# Editing a minibinder against an efflux pump protein domain

A methionine sits on a loop of the target, its flexible, greasy side chain next to a leucine and close to threonines on the adjoining strands. The target is an RND efflux pump membrane fusion protein barrel-sandwich domain-containing protein from the FCB group of bacteria, and the sequence here may cover just one domain.

Target sequence: MSLLPKTTGALIRQVTPYTVHGQPYLQIHYSLVGAENEMREARLGTEAAYANIKDGDQVALYTLMNTVTKIEKVG

The starting design was a helical minibinder of 87 residues: HSFLEILVDVFADAPRLSFDELRARVLRQYREHPDEIPEEEVRNFSIRFLVQADILTEEDYERLERMESAEEIIERYLRILEENYNQ

The predicted pose of the binder on its target:
């Protein structure tokens, strides 16, 4: 169900910073573990990720209502 | 972040509840929260979430910025979500 809170494993593929209304965000491209041909995108306030998030990182994505709300590094 | 915790707790039941019921539960938990959740926390979270979901119009941004009641903000935020979820 797209409304449910979820945690999902993913591989970060690209991180691009930008701003909206004077606040910092990251555009994050990722793929789910085991589905590398399914590129996905999330937008995330910088406070909801960890410092120096970069391509190649393995992460846990937390979603609410099909929107990523937090990313944590695995391990 | 107390407002996010309310949303996560309420929406864990989403498969069994209508959006009207989810909204009522969010408002009830906000009102009954043992610590007062600051209006500014509710506003900032709502705006961040709607930007992250790519569903915040400039009109709604300006409206949310001007609102003076946390419950008013919650009502508008959840309405925006419902309208975009049900499409």
């Amino acid at each position: 169900m797209s409304l449910l809170p979820k945690t999902t494993g993913a591989l970060i593929r690209q991180v691009t910073p930008y701003t909206v209304h004077g606040q910092p965000y990251l555009q994050i491209h990722y793929s789910l573990v085991g589905a590398e041909n399914e590129m996905r995108e999330a937008r995330l306030g910088t406070e909801a990720a960890y410092a120096n998030i970069k391509d190649g990182d393995q992460v846990a994505l937390y979603t609410l209502m099909n929107t990523v709300t937090k990313i944590e590094k695995v391990g | 972040h107390s407002f996010l915790e309310i949303l996560v707790d309420v929406f864990a039941d989403a498969p069994r509840l209508s959006f009207d019921e989810l909204r009522a539960r969010v408002l009830r938990q906000y009102r009954e929260h043992p610590d007062e959740i600051p209006e500014e926390e509710v506003r900032n979270f709502s705006i961040r979430f709607l930007v992250q979901a790519d569903i915040l119009t400039e009109e709604d941004y300006e409206r949310l910025e001007r609102m003076e009641s946390a419950e008013e903000i919650i009502e508008r935020y959840l309405r925006i979500l419902e309208e975009n979820y049900n499409q």

Every structure and binding outcome below was computed, and nothing was measured. Each round edited the template, meaning the best design so far.

At the start, the binder's first helix lay against target L3, L4, P5, L64 and that methionine, M65. Its third helix spanned a more polar surface including target Y25, R43, E47 and T67. The fourth helix met target H21, and the fifth reached target L3 and M65.

## Round 1: R48H

R48H was predicted to impair binding. On the third helix, arginine had formed a salt bridge with target E47 and hydrogen bonds to target Y25 and the P24 backbone. Histidine kept only the packing and hydrogen bond with Y25, probably because it is shorter and mostly uncharged.

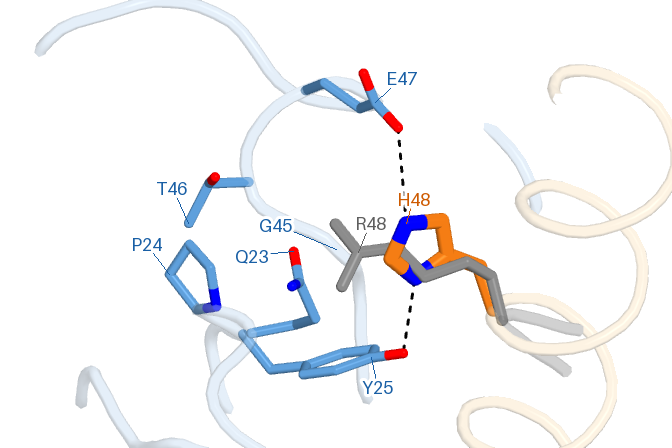
R48H is shown near target P24, Y25 and E47, with the old side chain gray, the new one orange and target residues blue. In every panel, a dashed line is a polar contact in that particular model; the text goes by what most predictions agree on, which may be fewer bonds.

## Round 2: V8M and R48F

Together, V8M and R48F scored far below the template. Valine on the first helix had rested on target P5, and arginine had paired with target E47, which phenylalanine cannot do. The edited binder could not be placed reliably on the target, so its contacts and each edit's share of the loss were unknown.

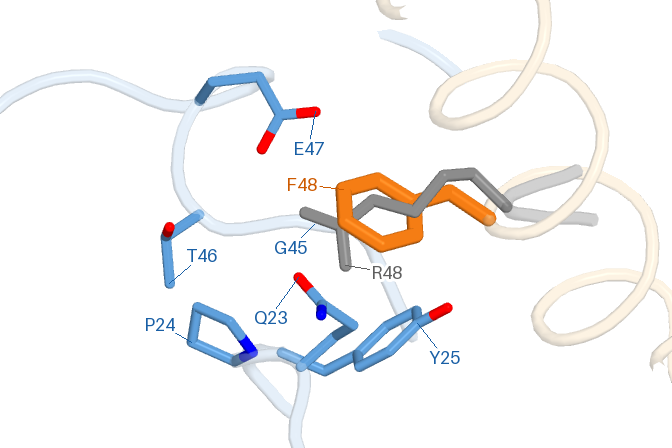
R48F is drawn beside target P24, Y25 and E47.

## Round 3: F19W and N44R

With F19W and N44R, predicted binding was stronger, and both entered the template. On the second helix, tryptophan reached target L3, whereas phenylalanine had made no lasting contact. Binder position 44 had no steady partner before or after, and binder R48 lost its hydrogen bonds to target P24 and Y25. The larger ring is a plausible source of the gain, though neither edit was tested alone.

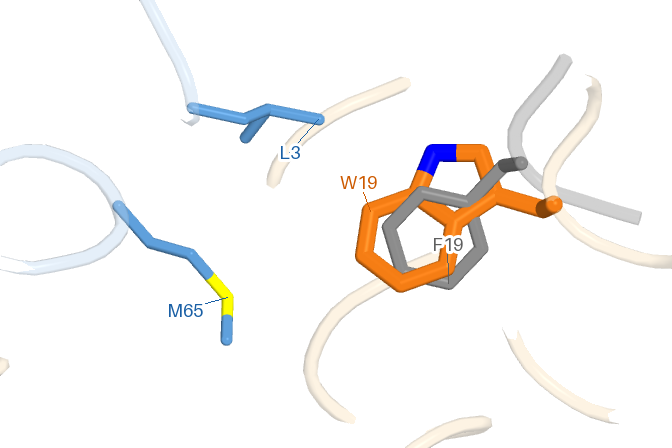
F19W appears with target L3 and M65.

## Round 4: V8N and A14S

V8N with A14S was predicted to improve binding, and the pair was carried forward. These first-helix positions kept their partners, target P5 and L3 respectively. Farther away, the backbone of binder V51 gained a hydrogen bond to target R43. Small polar side chains may have let the binder settle differently, but the local contacts did not explain the gain.

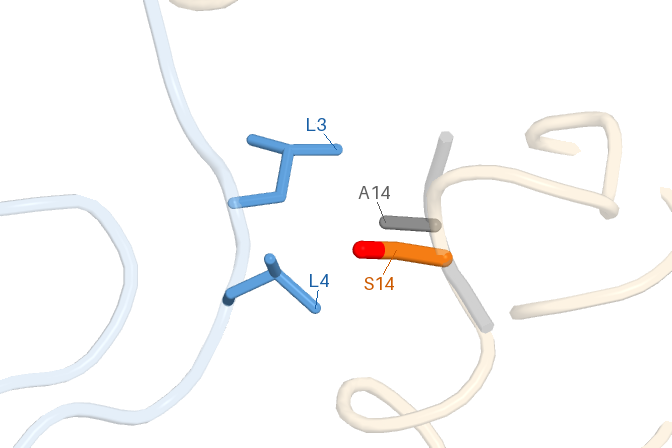
A14S is shown next to target L3 and L4.

## Round 5: A12L and W19Y

Predicted affinity was lower with A12L and W19Y. Leucine settled against target P5, which alanine had only grazed, but tyrosine nearly lost the tryptophan's contact with target L3. Binder V51 also lost its bond to target R43. The added packing apparently did not make up for these losses.

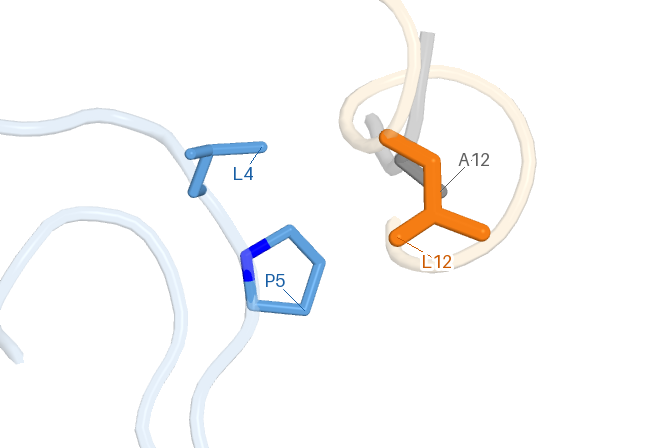
A12L is drawn with target L4 and P5.

## Round 6: N8M

N8M alone made predicted binding much weaker. Methionine lay against target P5 as asparagine had, but binder L4 came away from target T69. A longer side chain here may have pushed the start of the first helix out of place.

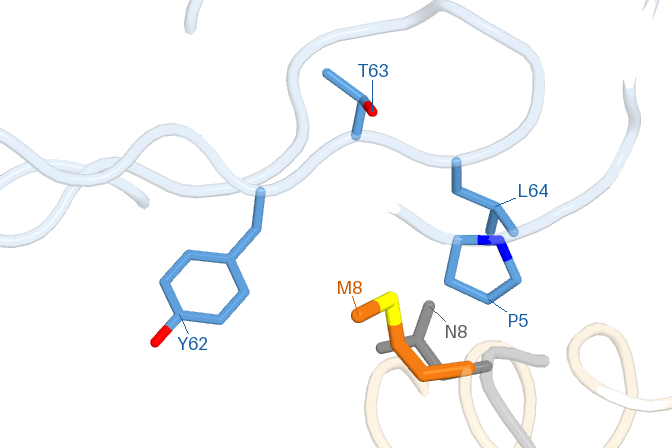
N8M appears beside target P5, Y62, T63 and L64.

## Round 7: N8L and Y85F

The design with N8L and Y85F scored far below the template. Leucine still met target P5, while phenylalanine on the fifth helix kept target M1 and M65 but lost L3. Binder L4 again left target T69, and binder V51 lost its bond to target R43. This resembled N8M, suggesting that position 8 tolerates larger hydrophobic residues poorly, though Y85F may have contributed.

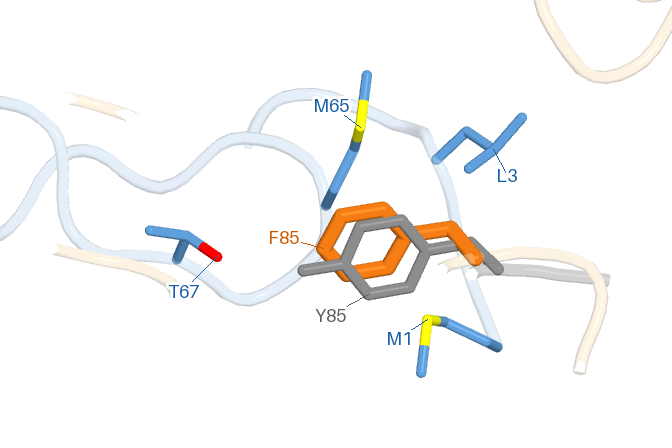
Y85F is shown among target M1, L3, M65 and T67.

## Round 8: Q52E and E58K

Q52E and E58K were predicted to impair binding severely. On the third helix, glutamine had hydrogen-bonded to the backbone of target G45 and V68. Glutamate, which lacks the amide's donor group, kept only the G45 bond. On the fourth helix, lysine gave up the hydrogen bond to target H21. Either change of charge could have been costly.

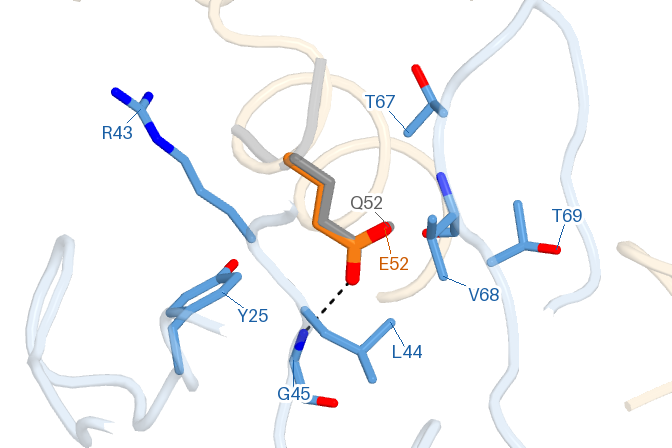
Q52E is drawn near target R43, L44, G45 and V68.

## Round 9: L4Y and F11Y

Predicted affinity was much lower after L4Y and F11Y. Binder Y4 kept target T69, added a hydrogen bond to it and reached target L64. Binder Y11 stayed on target L64 and M65 but exchanged L3 for P5. A hydroxyl may be unwelcome in that greasy patch, although the extra bulk at position 4 could also be responsible.

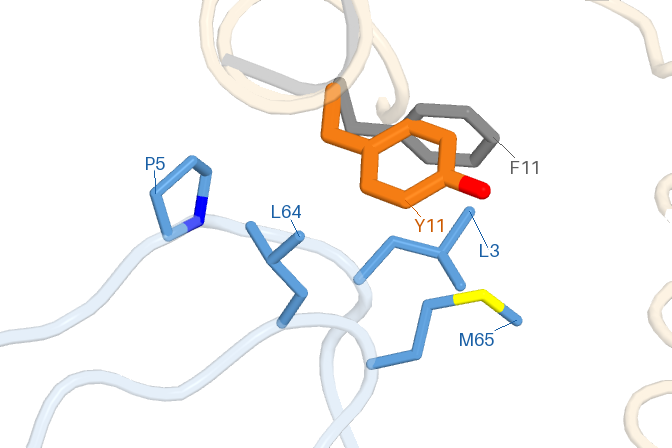
F11Y appears with target L3, P5, L64 and M65.

## Round 10: Q52W

Q52W scored far below the template. Glutamine had fitted against target R43 and L44 and the nearby backbone, but with tryptophan no dependable model of the complex emerged. The large, rigid ring probably had too little room.

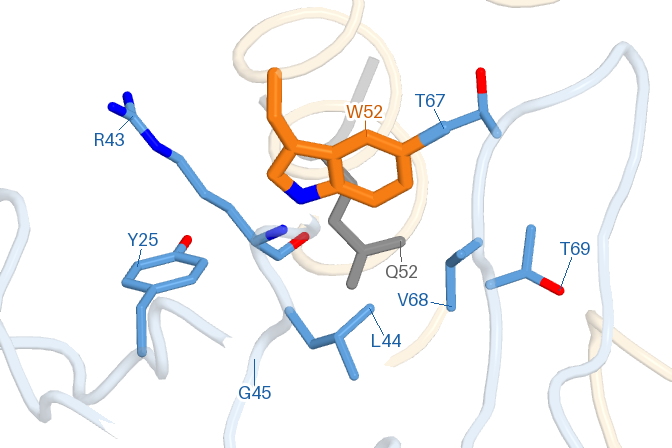
Q52W is shown with target R43, L44, G45 and V68.

## Round 11: A53H

With A53H, the design was predicted to bind far more weakly. Alanine on the third helix had rested on target T67. Histidine hydrogen-bonded to that threonine and pressed against target M65, while binder Y85 lost M65 and binder V51 lost its bond to target R43. The ring seems to have made its contacts at its neighbors' expense.

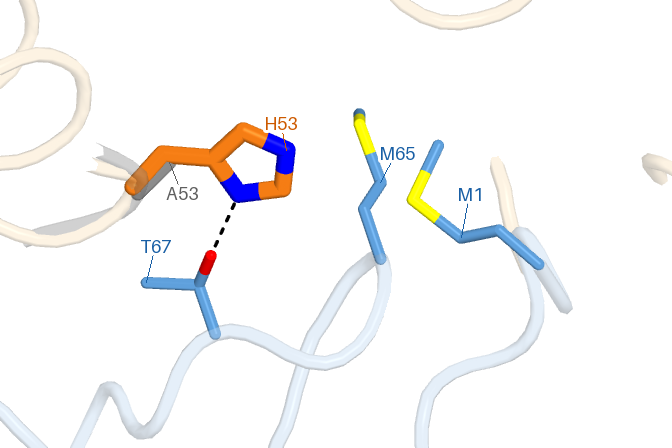
A53H is drawn beside target M1, M65 and T67.

## Round 12: Y61W and Y85F

Y61W combined with Y85F gave weaker predicted binding. On the fourth helix, tryptophan kept target H21 and added V20, while binder F85 again lacked the contact with target L3. Binder R48 regained its bond to the target P24 backbone but stopped packing against E47. Both designs carrying Y85F fell behind, which hints that the tyrosine is useful without isolating its effect.

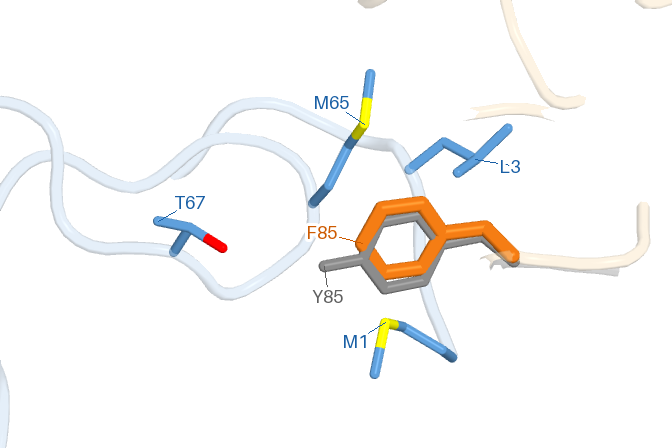
Y85F appears near target M1, L3 and M65.

## Round 13: F11Y and V51I

Predicted binding was far weaker with F11Y and V51I. Tyrosine retained target L3, L64 and M65, and isoleucine retained target V20 and Y25, though its backbone no longer bonded to R43. Binder L4, L7 and R48 lost their packing against target T69, L64 and G45 respectively. Slightly larger side chains may have wedged a close-fitting interface apart.

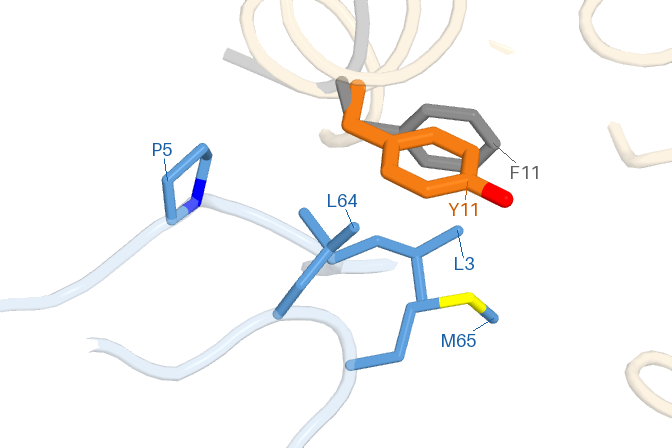
F11Y is shown against target L3, L64 and M65.

## Round 14: L7I and F49E

L7I and F49E lowered predicted affinity sharply. On the first helix, isoleucine only brushed target L64, where leucine had packed. On the third, phenylalanine had covered target L64, M65, T67 and T69, and glutamate kept just T69. Placing a charge on this largely nonpolar surface was probably costly, though the edits were not separated.

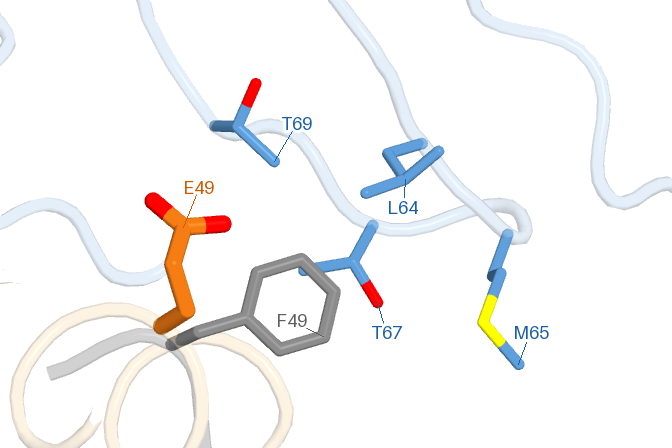
F49E is drawn with target L64, M65, T67 and T69.

## Round 15: L7F and R48H

The pair L7F and R48H scored far below the template. Phenylalanine kept target L64, and histidine kept target Y25, but the salt bridge to target E47 became a hydrogen bond and the G45 contact disappeared. Binder L4 also left target T69. R48H had already been unfavorable alone, and extra bulk at position 7 may have added to the loss.

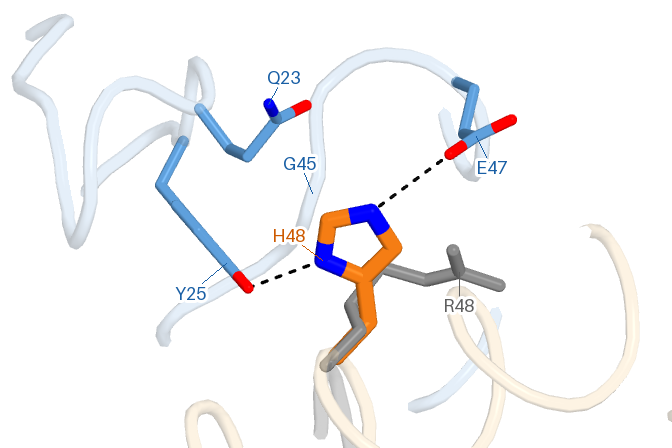
R48H appears beside target Y25, G45 and E47.

## Round 16: E58Q

E58Q left predicted affinity about unchanged, and the template was retained. Glutamine lost the hydrogen bond to target H21, while binder R44 formed a salt bridge with target E47. Either the H21 bond mattered little or the new pairing offset its loss.

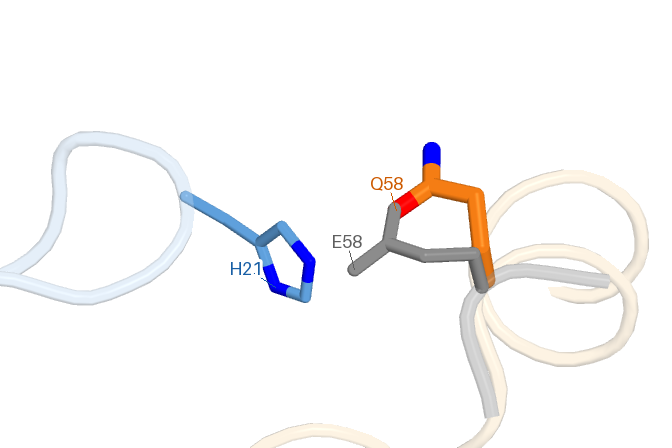
E58Q is shown next to target H21.

## Round 17: L7K

L7K was predicted to impair binding greatly. Lysine scarcely met target L64, the leucine's partner, while binder F11 lost target L3 and binder V51 lost its bond to target R43. A charged side chain probably disrupted the hydrophobic face of the first helix.

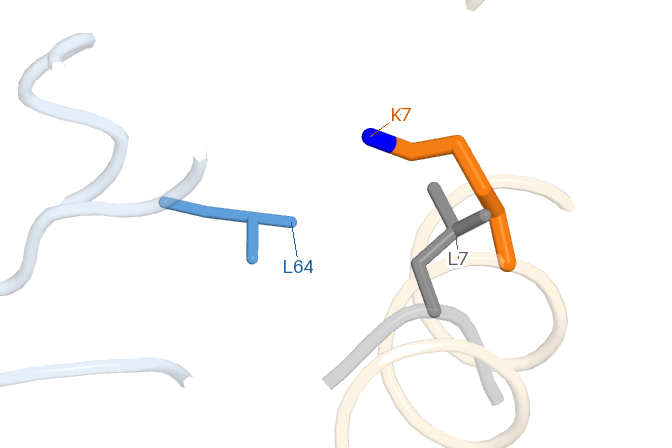
L7K is drawn beside target L64.

## Round 18: Q52G

The Q52G design was predicted to bind more tightly and became the template. Glycine only skimmed target R43 and T67, giving up glutamine's packing and its hydrogen bonds to the target G45 and V68 backbone. Binder V51 lost its bond to target R43 too, so that bond was not essential.

The contacts did not explain the gain. One reading, which also fits the glutamate and tryptophan results, is that this spot is cramped, and burying a polar or bulky side chain there costs more than it returns.

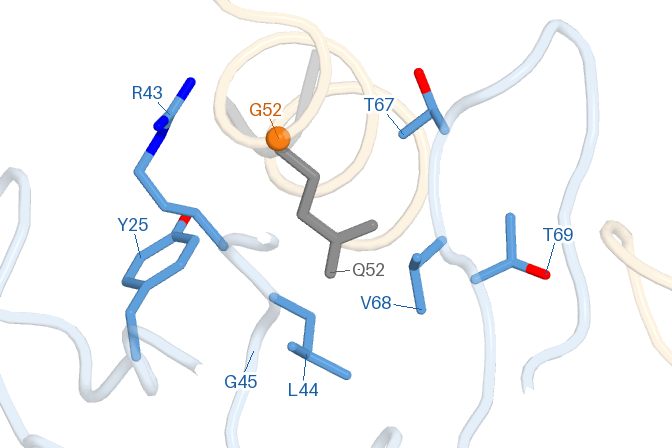
Q52G appears among target R43, G45, T67 and V68.

## The resulting design

The best design carried V8N, A14S, F19W, N44R and Q52G. It scored far above the starting design, and its interface was modelled with confidence.

Final sequence: HSFLEILNDVFADSPRLSWDELRARVLRQYREHPDEIPEEEVRRFSIRFLVGADILTEEDYERLERMESAEEIIERYLRILEENYNQ

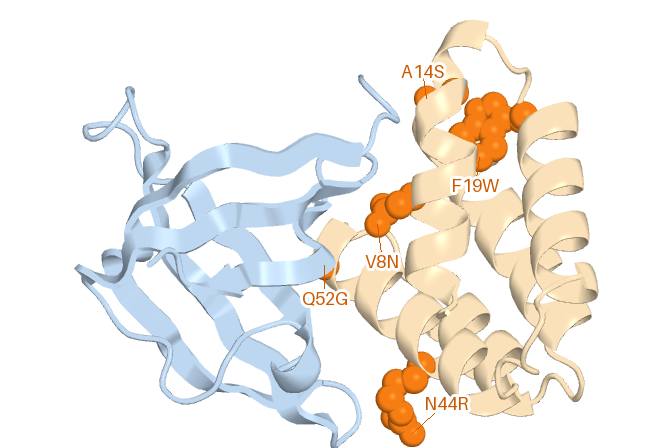
The whole final complex is shown with the target pale blue, the binder pale orange and the side chains that differ from the start as orange spheres.

## What this target wants from a binder

The predictions favor close hydrophobic cover over target L3, L64 and M65. Binder L7, F11 and F49 supplied its center, with W19, L81 and Y85 around them. Leucine at 7, phenylalanine at 11 and 49, tryptophan at 19 and tyrosine at 85 were preferred, although most alternatives were tried in pairs. Small polar residues at binder positions 8 and 14 were favored together.

Along the binder's third helix, the models favor arginine at 48 to pair with target E47, valine at 51 against target V20 and Y25, and very little bulk at 52 and 53, where glycine and alanine did best. Near target H21, binder position 58 accepted either glutamate or glutamine.

The predictions argue against charge on the hydrophobic patch, longer greasy residues at binder position 8, and rings at 52 or 53. Fit appeared to matter more than added hydrogen bonds, since A53H made a new one and predicted binding weakened, while Q52G gave its bonds up and predicted binding strengthened.